Q: The target is the RcsF protein from Aeromonadales: MKYLALLTALMLCSCSNFEVKTNLDPSNFTEYFKPSKVTEVTEEQLEKMPNRSLGIVSGLSCQIKDGDAIANEADARTEARLKAVDKGANAIKFGKCVRLENTPACKVSVTCYADALVVDEKSL

The starting nanobody, numbered sequentially along its chain, is: QLQLVESGGGLVQAGGSLRLSCTASGSAAYMGWFRQGPGKEREFVATIFNSSGTTYYVDSVKGRFTISRDNAKNTLYLQMNSLKSEDTAVYYCAAFQTAYGPEHYWGKGTRVTVSS

Structure prediction before any mutation:
């Protein structure tokens, strides 16, 4: 009778102890201040409602170096929305976003433009 | 995991000034200051967009408080001038990796007491 050695491989499931510290719901940074008071509107909606432009605002998302967060439109739009709030807007119409690589300031940049607006709340 | 350590809090008379510091172990897309006054919910004070340097303030501190950053030291500052008794609070440094999502971090807070 020859010995049969059964090697039982212990699979150590090393679950990463990755812990993301959050202060509230998995919701976003903007819940702590009033960017939500600015309603996103389309050009079609504006044709049907009294409105006034407070001017164009822009937001920038910039990845400065490798390992930094990737530049993206959502972050750029968030900055544009905050600028609209600061101007006293109650509505915003997002325009185009422009992505560039290897600028003097950013490895990757995303700039988004928007029209900061005052609209009649009854029309929203 | 991002670590945030505040300092610079203390007791100051109304009309005085304090400078808060927050040293971070790394970078985030957004950093800011929040505060919690006695018997109040935590409220936003100021933020800076790390990529653009754009700043935003709650109305009650505009013109009195200035947020700034020293990227070489990974340090966020809050210069608080013309302090009022209603500025009495625990001040928290916060960092957010994105505008939308769960990844954000808080410091332990630094206490500011403004006496009349």
């Amino acid at each position: 009778m020859k010995y049969l050695a059964l090697l039982t491989a212990l699979m150590l499931c090393s679950c990463s102890n990755f812990e993301v510290k959050t202060n509230l719901d998995p919701s976003n940074f903007t819940e702590y201040f009033k960017p939500s008071k600015v309603t996103e509107v389309t050009e079609e909606q504006l044709e049907k409602m009294p409105n006034r432009s407070l001017g164009i605002v822009s937001g920038l998302s910039c990845q400065i170096k490798d390992g930094d967060a990737i530049a993206n439109e959502a972050d750029a739009r968030t900055e544009a929305r905050l600028k609209a709030v600061d101007k006293g807007a109650n509505a915003i119409k997002f325009g185009k976003c422009v992505r560039l690589e290897n600028t003097p300031a950013c490895k990757v940049s995303v700039t988004c433009y928007a029209d900061a607006l005052v609209v009649d709340e009854k029309s929203l | 995991q991002l670590q945030l350590v505040e300092s610079g809090g203390g007791l100051v008379q109304a009309g005085g000034s304090l400078r808060l510091s927050c040293t971070a172990s790394g970078s985030a897309a957004y950093m800011g200051w929040f505060r919690q006054g006695p018997g109040k919910e935590r409220e936003f004070v100021a933020t800076i967009f790390n990529s653009s340097g754009t700043t935003y303030y709650v109305d009650s501190v505009k013109g009195r408080f200035t947020i700034s950053r020293d990227n070489a030291k990974n340090t966020l500052y809050l210069q608080m001038n013309s302090l009022k008794s209603e500025d009495t609070a625990v001040y928290y440094c916060a960092a957010f990796q994105t505008a939308y999502g769960p990844e954000h971090y808080w410091g332990k807070g630094t206490r500011v007491t403004v006496s009349s």

A: Every structure and every effect on binding here is a computed prediction, not a measurement.

Q: Is Q97V, in the nanobody's CDR3 loop, likely to strengthen binding?

A: No, it is probably neutral. Gln97 only grazes the target's Ala69 and Asp75, and valine grazes just Ala69. The binder's Ala99 gains contact with target Phe29, to no evident benefit. The starting design remains the parent sequence, the running best on which each step builds.

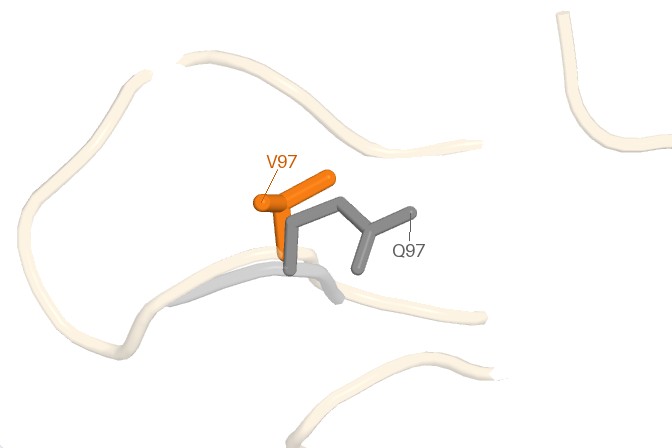
Q97V is shown with no target residue near enough to draw; close-ups color the old side chain gray, the new one orange and target residues blue. Each close-up shows one of several predicted models, with close polar atoms joined by dashes; the description keeps to bonds found in a majority of the models.

Q: Might H104Y, later in CDR3, be expected to bind more poorly?

A: Yes, poorer binding is expected. His104 has no consistent target contact here, yet with tyrosine the complex cannot be placed reliably. The contacts do not explain why.

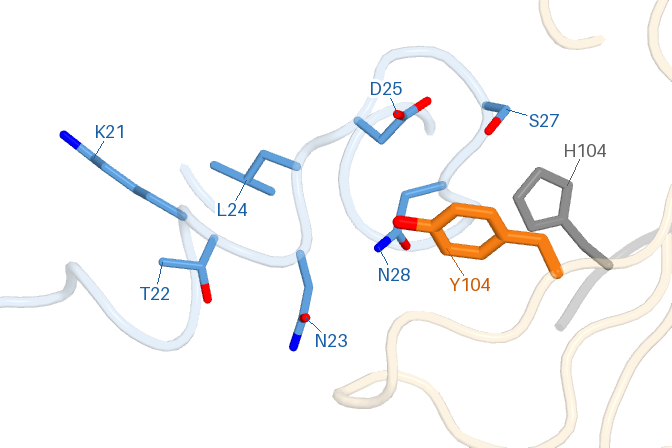
H104Y is shown with target residues including Lys21, Asp25, Ser27 and Asn28.

Q: Is T54K, in CDR2, harmful or helpful to the complex?

A: It is predicted to be harmful. Thr54 hydrogen-bonds to the target's Glu79 and rests against it and Lys83. Lysine yields no dependable binding mode. It could in principle pair with the glutamate, but its length and the neighboring positive charge may prevent that.

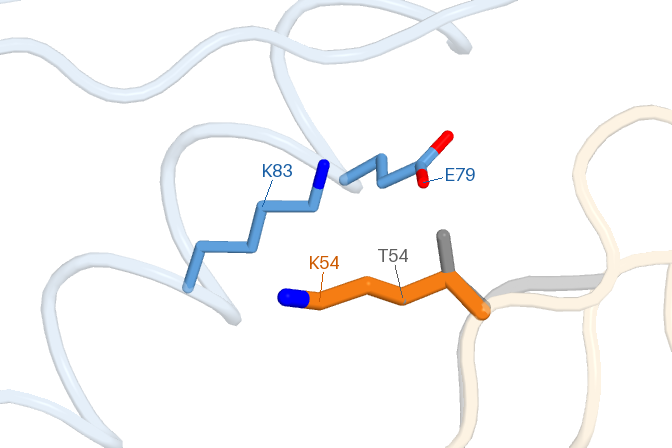
T54K is overlaid on the parent's pose beside target Glu79 and Lys83.

Q: Does T98H, in CDR3, bind less or more avidly than the parent sequence?

A: More avidly, by prediction. Thr98 merely brushes the target's Phe29 and Asp75. Histidine lies against target Ala69, Ile70 and Asp75 and hydrogen-bonds to Asn72 and Asp75. A ring offering both reach and polar nitrogens seems to outweigh the packing lost by binder Ser52 and Thr54. T98H joins the parent sequence.

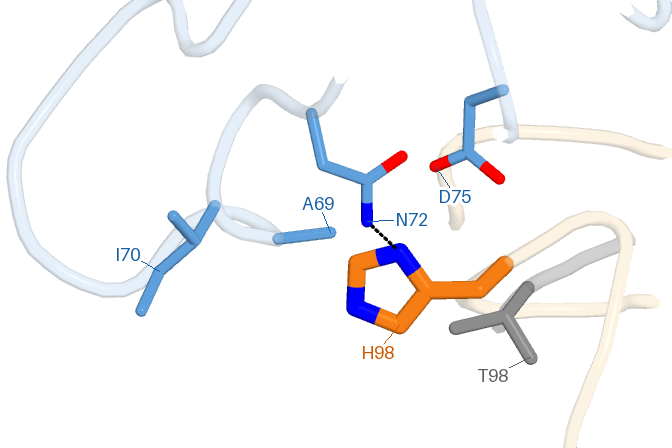
T98H is shown with target Ala69, Ile70, Asn72 and Asp75.

Q: Is binding preserved when Q97V is made on this new parent?

A: Yes, predicted binding is essentially preserved. Gln97 now leans on target Ala69, whereas valine only skims it and Asp75. Elsewhere, binder Ser51 and Gly101 gain hydrogen bonds while Phe34 loses contact with target Phe29. The substitution is not kept.

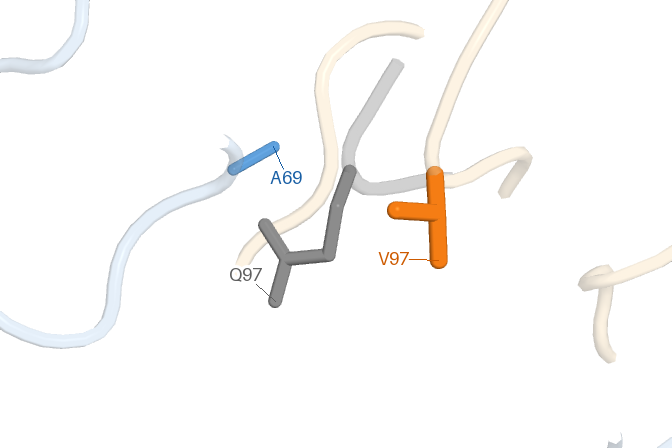
Q97V is shown beside target Ala69.

Q: Does F49T, in CDR2, compromise recognition of the target?

A: No, modelled recognition improves. Phe49 sits against the target's helical Glu79 and Leu82. Threonine gives up the leucine but keeps touching Glu79 and adds a hydrogen bond to it, suggesting that a small hydroxyl group suits this carboxylate better than a ring does. Among other shifts, binder Ser51 bonds to the backbone of target Leu60. F49T is carried forward.

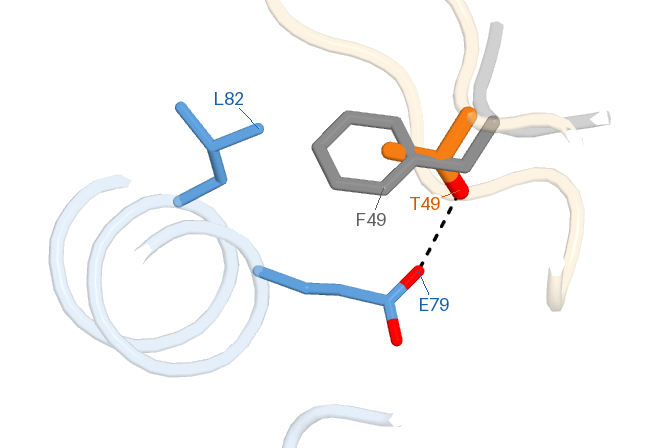
F49T is shown with target Glu79 and Leu82.

Q: Is F96I, near the start of CDR3, likely to strengthen binding?

A: No, it probably weakens it greatly. Phe96 nestles against the target's Phe29 and Tyr32, and isoleucine gives no trustworthy complex. A branched side chain, though hydrophobic, apparently cannot replace a flat ring among these aromatics.

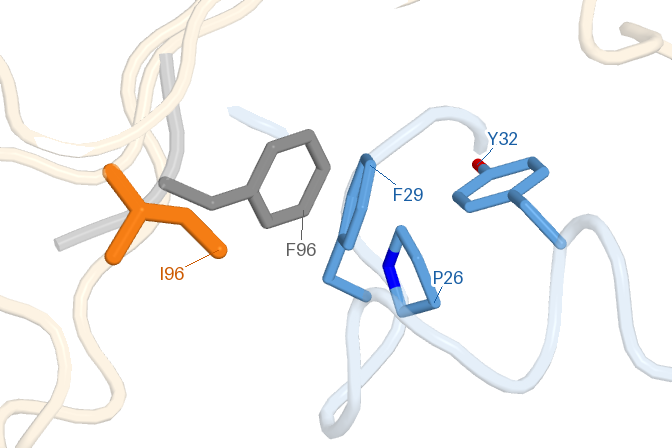
F96I is overlaid on the parent's pose with target Pro26, Phe29 and Tyr32.

Q: Might H104S be expected to bind more poorly?

A: No, binding should be similar. In this parent, His104 hydrogen-bonds to the backbone of target Pro26. Serine scarcely reaches Pro26 and Ser27, while binder Thr54 regains contact with target Lys83. The histidine's bond looks dispensable, but the parent sequence stays unchanged.

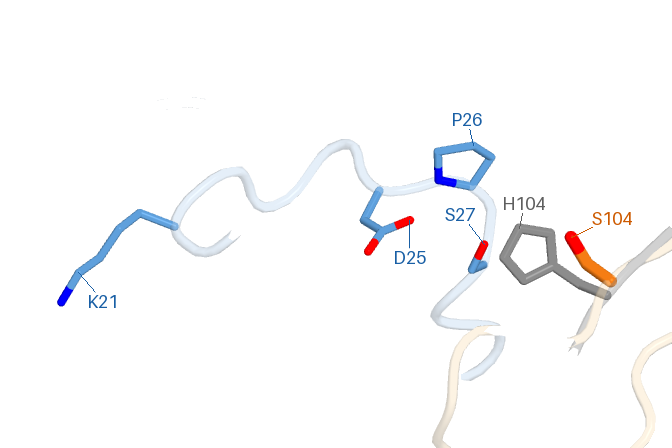
H104S is shown with target Lys21, Asp25, Pro26 and Ser27.

Q: Is T47S, on the strand leading into the CDR2 loop, harmful or helpful?

A: Very harmful, the prediction says. Thr47 touches target Phe29, and with serine no clear binding arrangement emerges. Serine keeps the hydroxyl and lacks only a methyl group, so that small nonpolar contact probably matters.

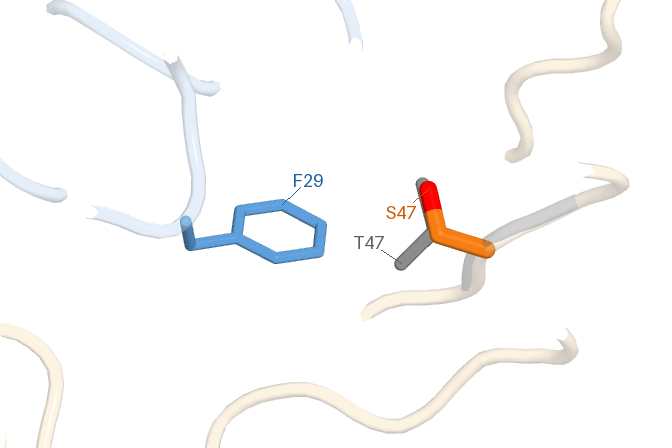
T47S is overlaid on the parent's pose beside target Phe29.

Q: Does Y30R, in CDR1, bind less or more avidly than the parent sequence?

A: Far less avidly, as modelled. Tyr30 fits against the target's Phe29 and Thr78 and hydrogen-bonds to the backbone of its Asp75. Arginine leaves the docking uncertain, perhaps because it puts a flexible, charged group where a ring was packed.

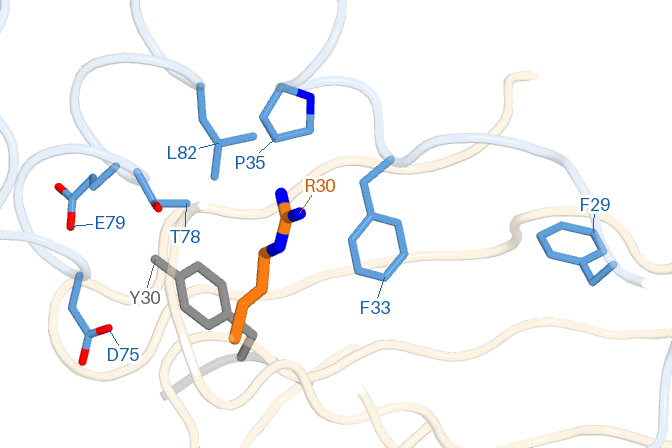
Y30R is shown with target residues including Phe29, Asp75, Thr78 and Glu79.

Q: Is binding preserved with Y56P, on the strand leaving the CDR2 loop?

A: No, predicted binding is sharply reduced. Tyr56 covers a hydrophobic patch of target Phe33, Leu82 and Val85, and the proline variant has no reliable placement. Proline probably cannot span that patch and may also distort the strand.

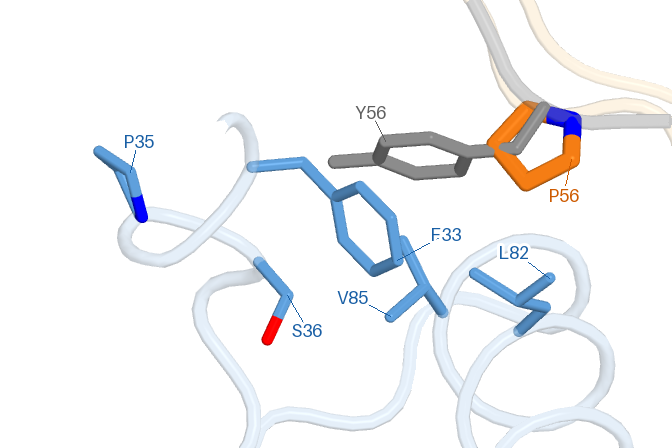
Y56P is overlaid on the parent's pose with target residues including Phe33, Leu82 and Val85.

Q: Does Y30N compromise recognition?

A: Yes, computed recognition is badly compromised, with no well-defined complex. Asparagine can form hydrogen bonds, but it is probably too short and polar to reproduce tyrosine's packing against target Phe29 and Thr78.

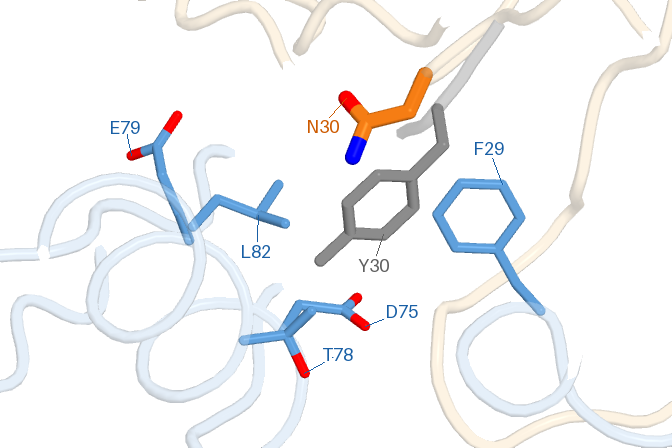
Y30N is overlaid on the parent's pose near target Phe29, Asp75 and Thr78.

Q: Is Y30K likely to strengthen binding?

A: No, it probably weakens it severely, and no convincing arrangement replaces the tyrosine's contacts. The target's acidic Asp75 and Glu79 are close, yet lysine fares like arginine, suggesting that ring packing matters more here than complementary charge.

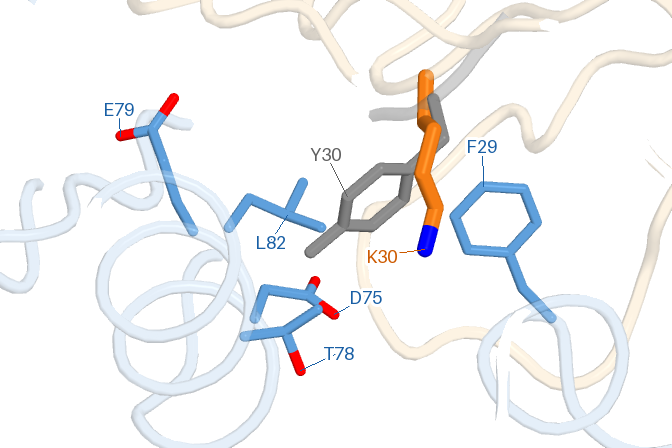
Y30K is overlaid on the parent's pose near target Phe29, Asp75 and Glu79.

Q: Might H104Y be expected to bind more poorly on the present parent sequence?

A: Yes, much poorer binding is expected. Where histidine bonds to the backbone of target Pro26, tyrosine leaves the complex unresolved. Since serine is tolerated without that bond, tyrosine's bulk is the likelier problem.

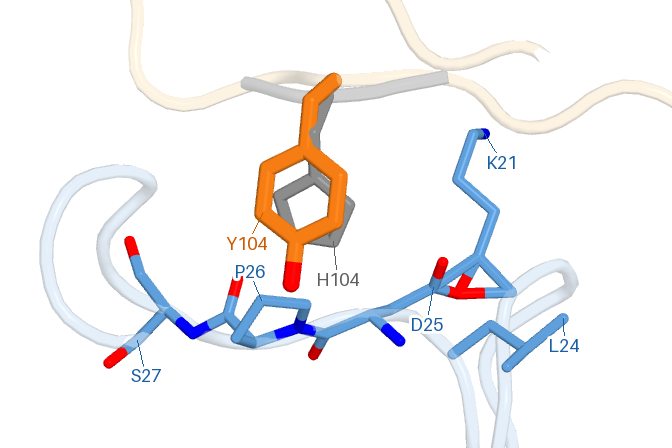
H104Y is overlaid on the parent's pose near target Asp25, Pro26 and Ser27.

Q: Is Y30F harmful or helpful to the complex?

A: It is predicted to be helpful. Removing the hydroxyl forfeits the bond to the backbone of target Asp75, but the ring keeps Phe29 and Thr78 and now rests on Asp75 too. Binder Ser51 also trades a hydrogen bond with target Glu79 for one with the backbone of target Cys62. Together with the arginine, asparagine and lysine variants, this suggests a site that prefers a nonpolar ring. Y30F enters the parent sequence.

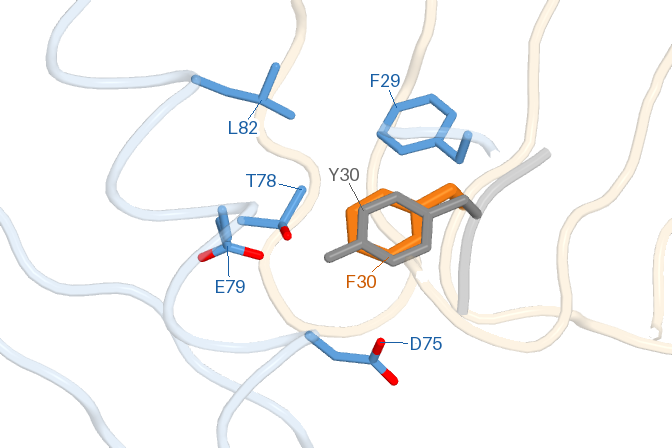
Y30F is shown with target Phe29, Asp75, Thr78, Glu79 and Leu82.

Q: Does G101W, in CDR3, bind less or more avidly than that parent?

A: Less avidly, by prediction. Gly101 lightly touches target Asn28, and tryptophan only brushes target Ser27. The large ring gains almost no contact and may cost the loop a shape that glycine allows.

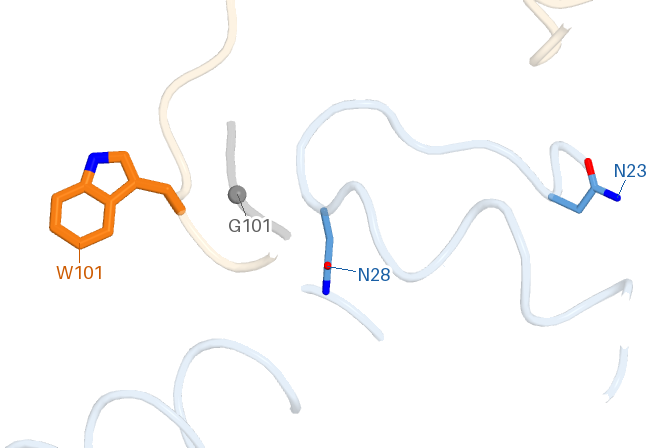
G101W is shown with target Asn23 and Asn28.

Q: Is binding preserved with A99H, in the same loop?

A: No, it is expected to fall steeply. The backbone of Ala99 hydrogen-bonds to the target's Phe29 backbone and to Asp75, and the residue tucks against target Thr78. Histidine holds no lasting contact, and the nanobody shifts. Its Ala29 and Phe30 find new contacts, while Thr47, Tyr56 and Phe96 lose some. There is apparently room for only a small side chain.

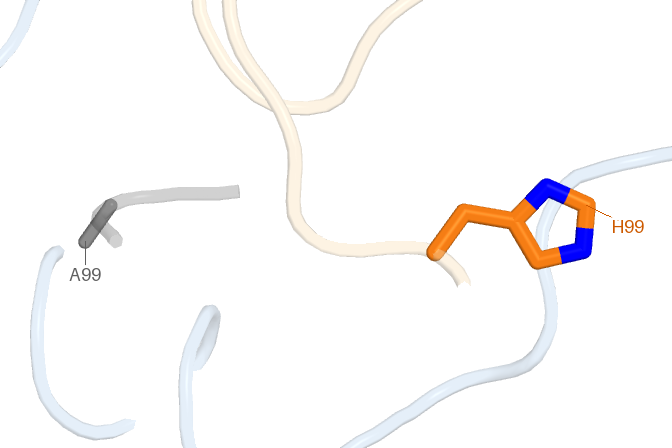
A99H is shown with the old binder laid onto the new pose and no target residue near enough to draw.

Q: Does S52H, in CDR2, compromise recognition?

A: Yes, predicted recognition suffers greatly. Ser52 hydrogen-bonds to target Glu79, and the histidine variant cannot be positioned with confidence. Its ring may be too large to make that bond in the same space.

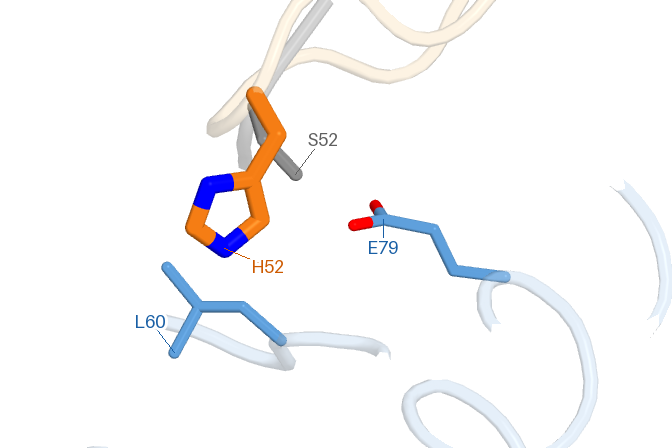
S52H is overlaid on the parent's pose with target Leu60 and Glu79.

Q: Which design is best overall?

A: The Y30F/F49T/T98H variant is predicted to bind far better than the start, with moderate confidence in its modelled interface. Its sequence is: QLQLVESGGGLVQAGGSLRLSCTASGSAAFMGWFRQGPGKEREFVATITNSSGTTYYVDSVKGRFTISRDNAKNTLYLQMNSLKSEDTAVYYCAAFQHAYGPEHYWGKGTRVTVSS

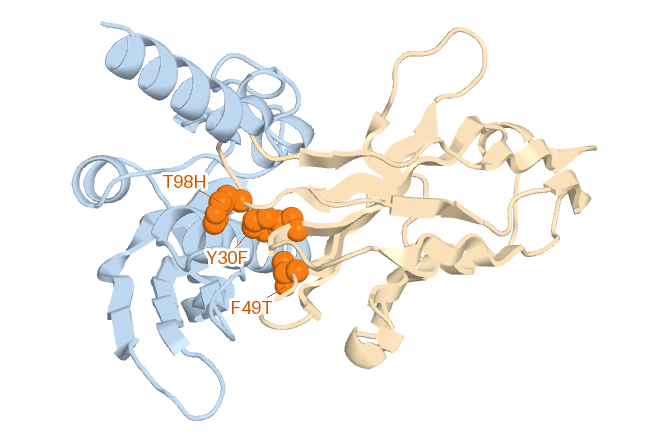
The whole complex is shown with the target pale blue, the binder pale orange and the Y30F/F49T/T98H side chains as orange spheres.

Q: What does this target want from a binder?

A: The predictions favor nonpolar packing around the target's Phe29 and Tyr32, supplied by aromatic rings at binder positions 30 and 96 and by Thr47 with its methyl group. Binder Tyr56 covers a second patch at target Leu82 and Val85.

At the target's acidic residues, they favor well-fitted hydrogen-bond partners. The binder's small Thr49 and Ser52 bond to target Glu79, with Thr54 alongside. Binder His98 reaches target Asn72 and Asp75, and a small residue at position 99 appears to let the loop's backbone bond directly to the target.

Binder position 97 tolerates valine and 104 tolerates serine, without predicted gain. The predictions disfavor lysine at 30 or 54, arginine or asparagine at 30, proline at 56, trimming the side chains at 47 or 96, and added bulk at 52, 99, 101 or 104.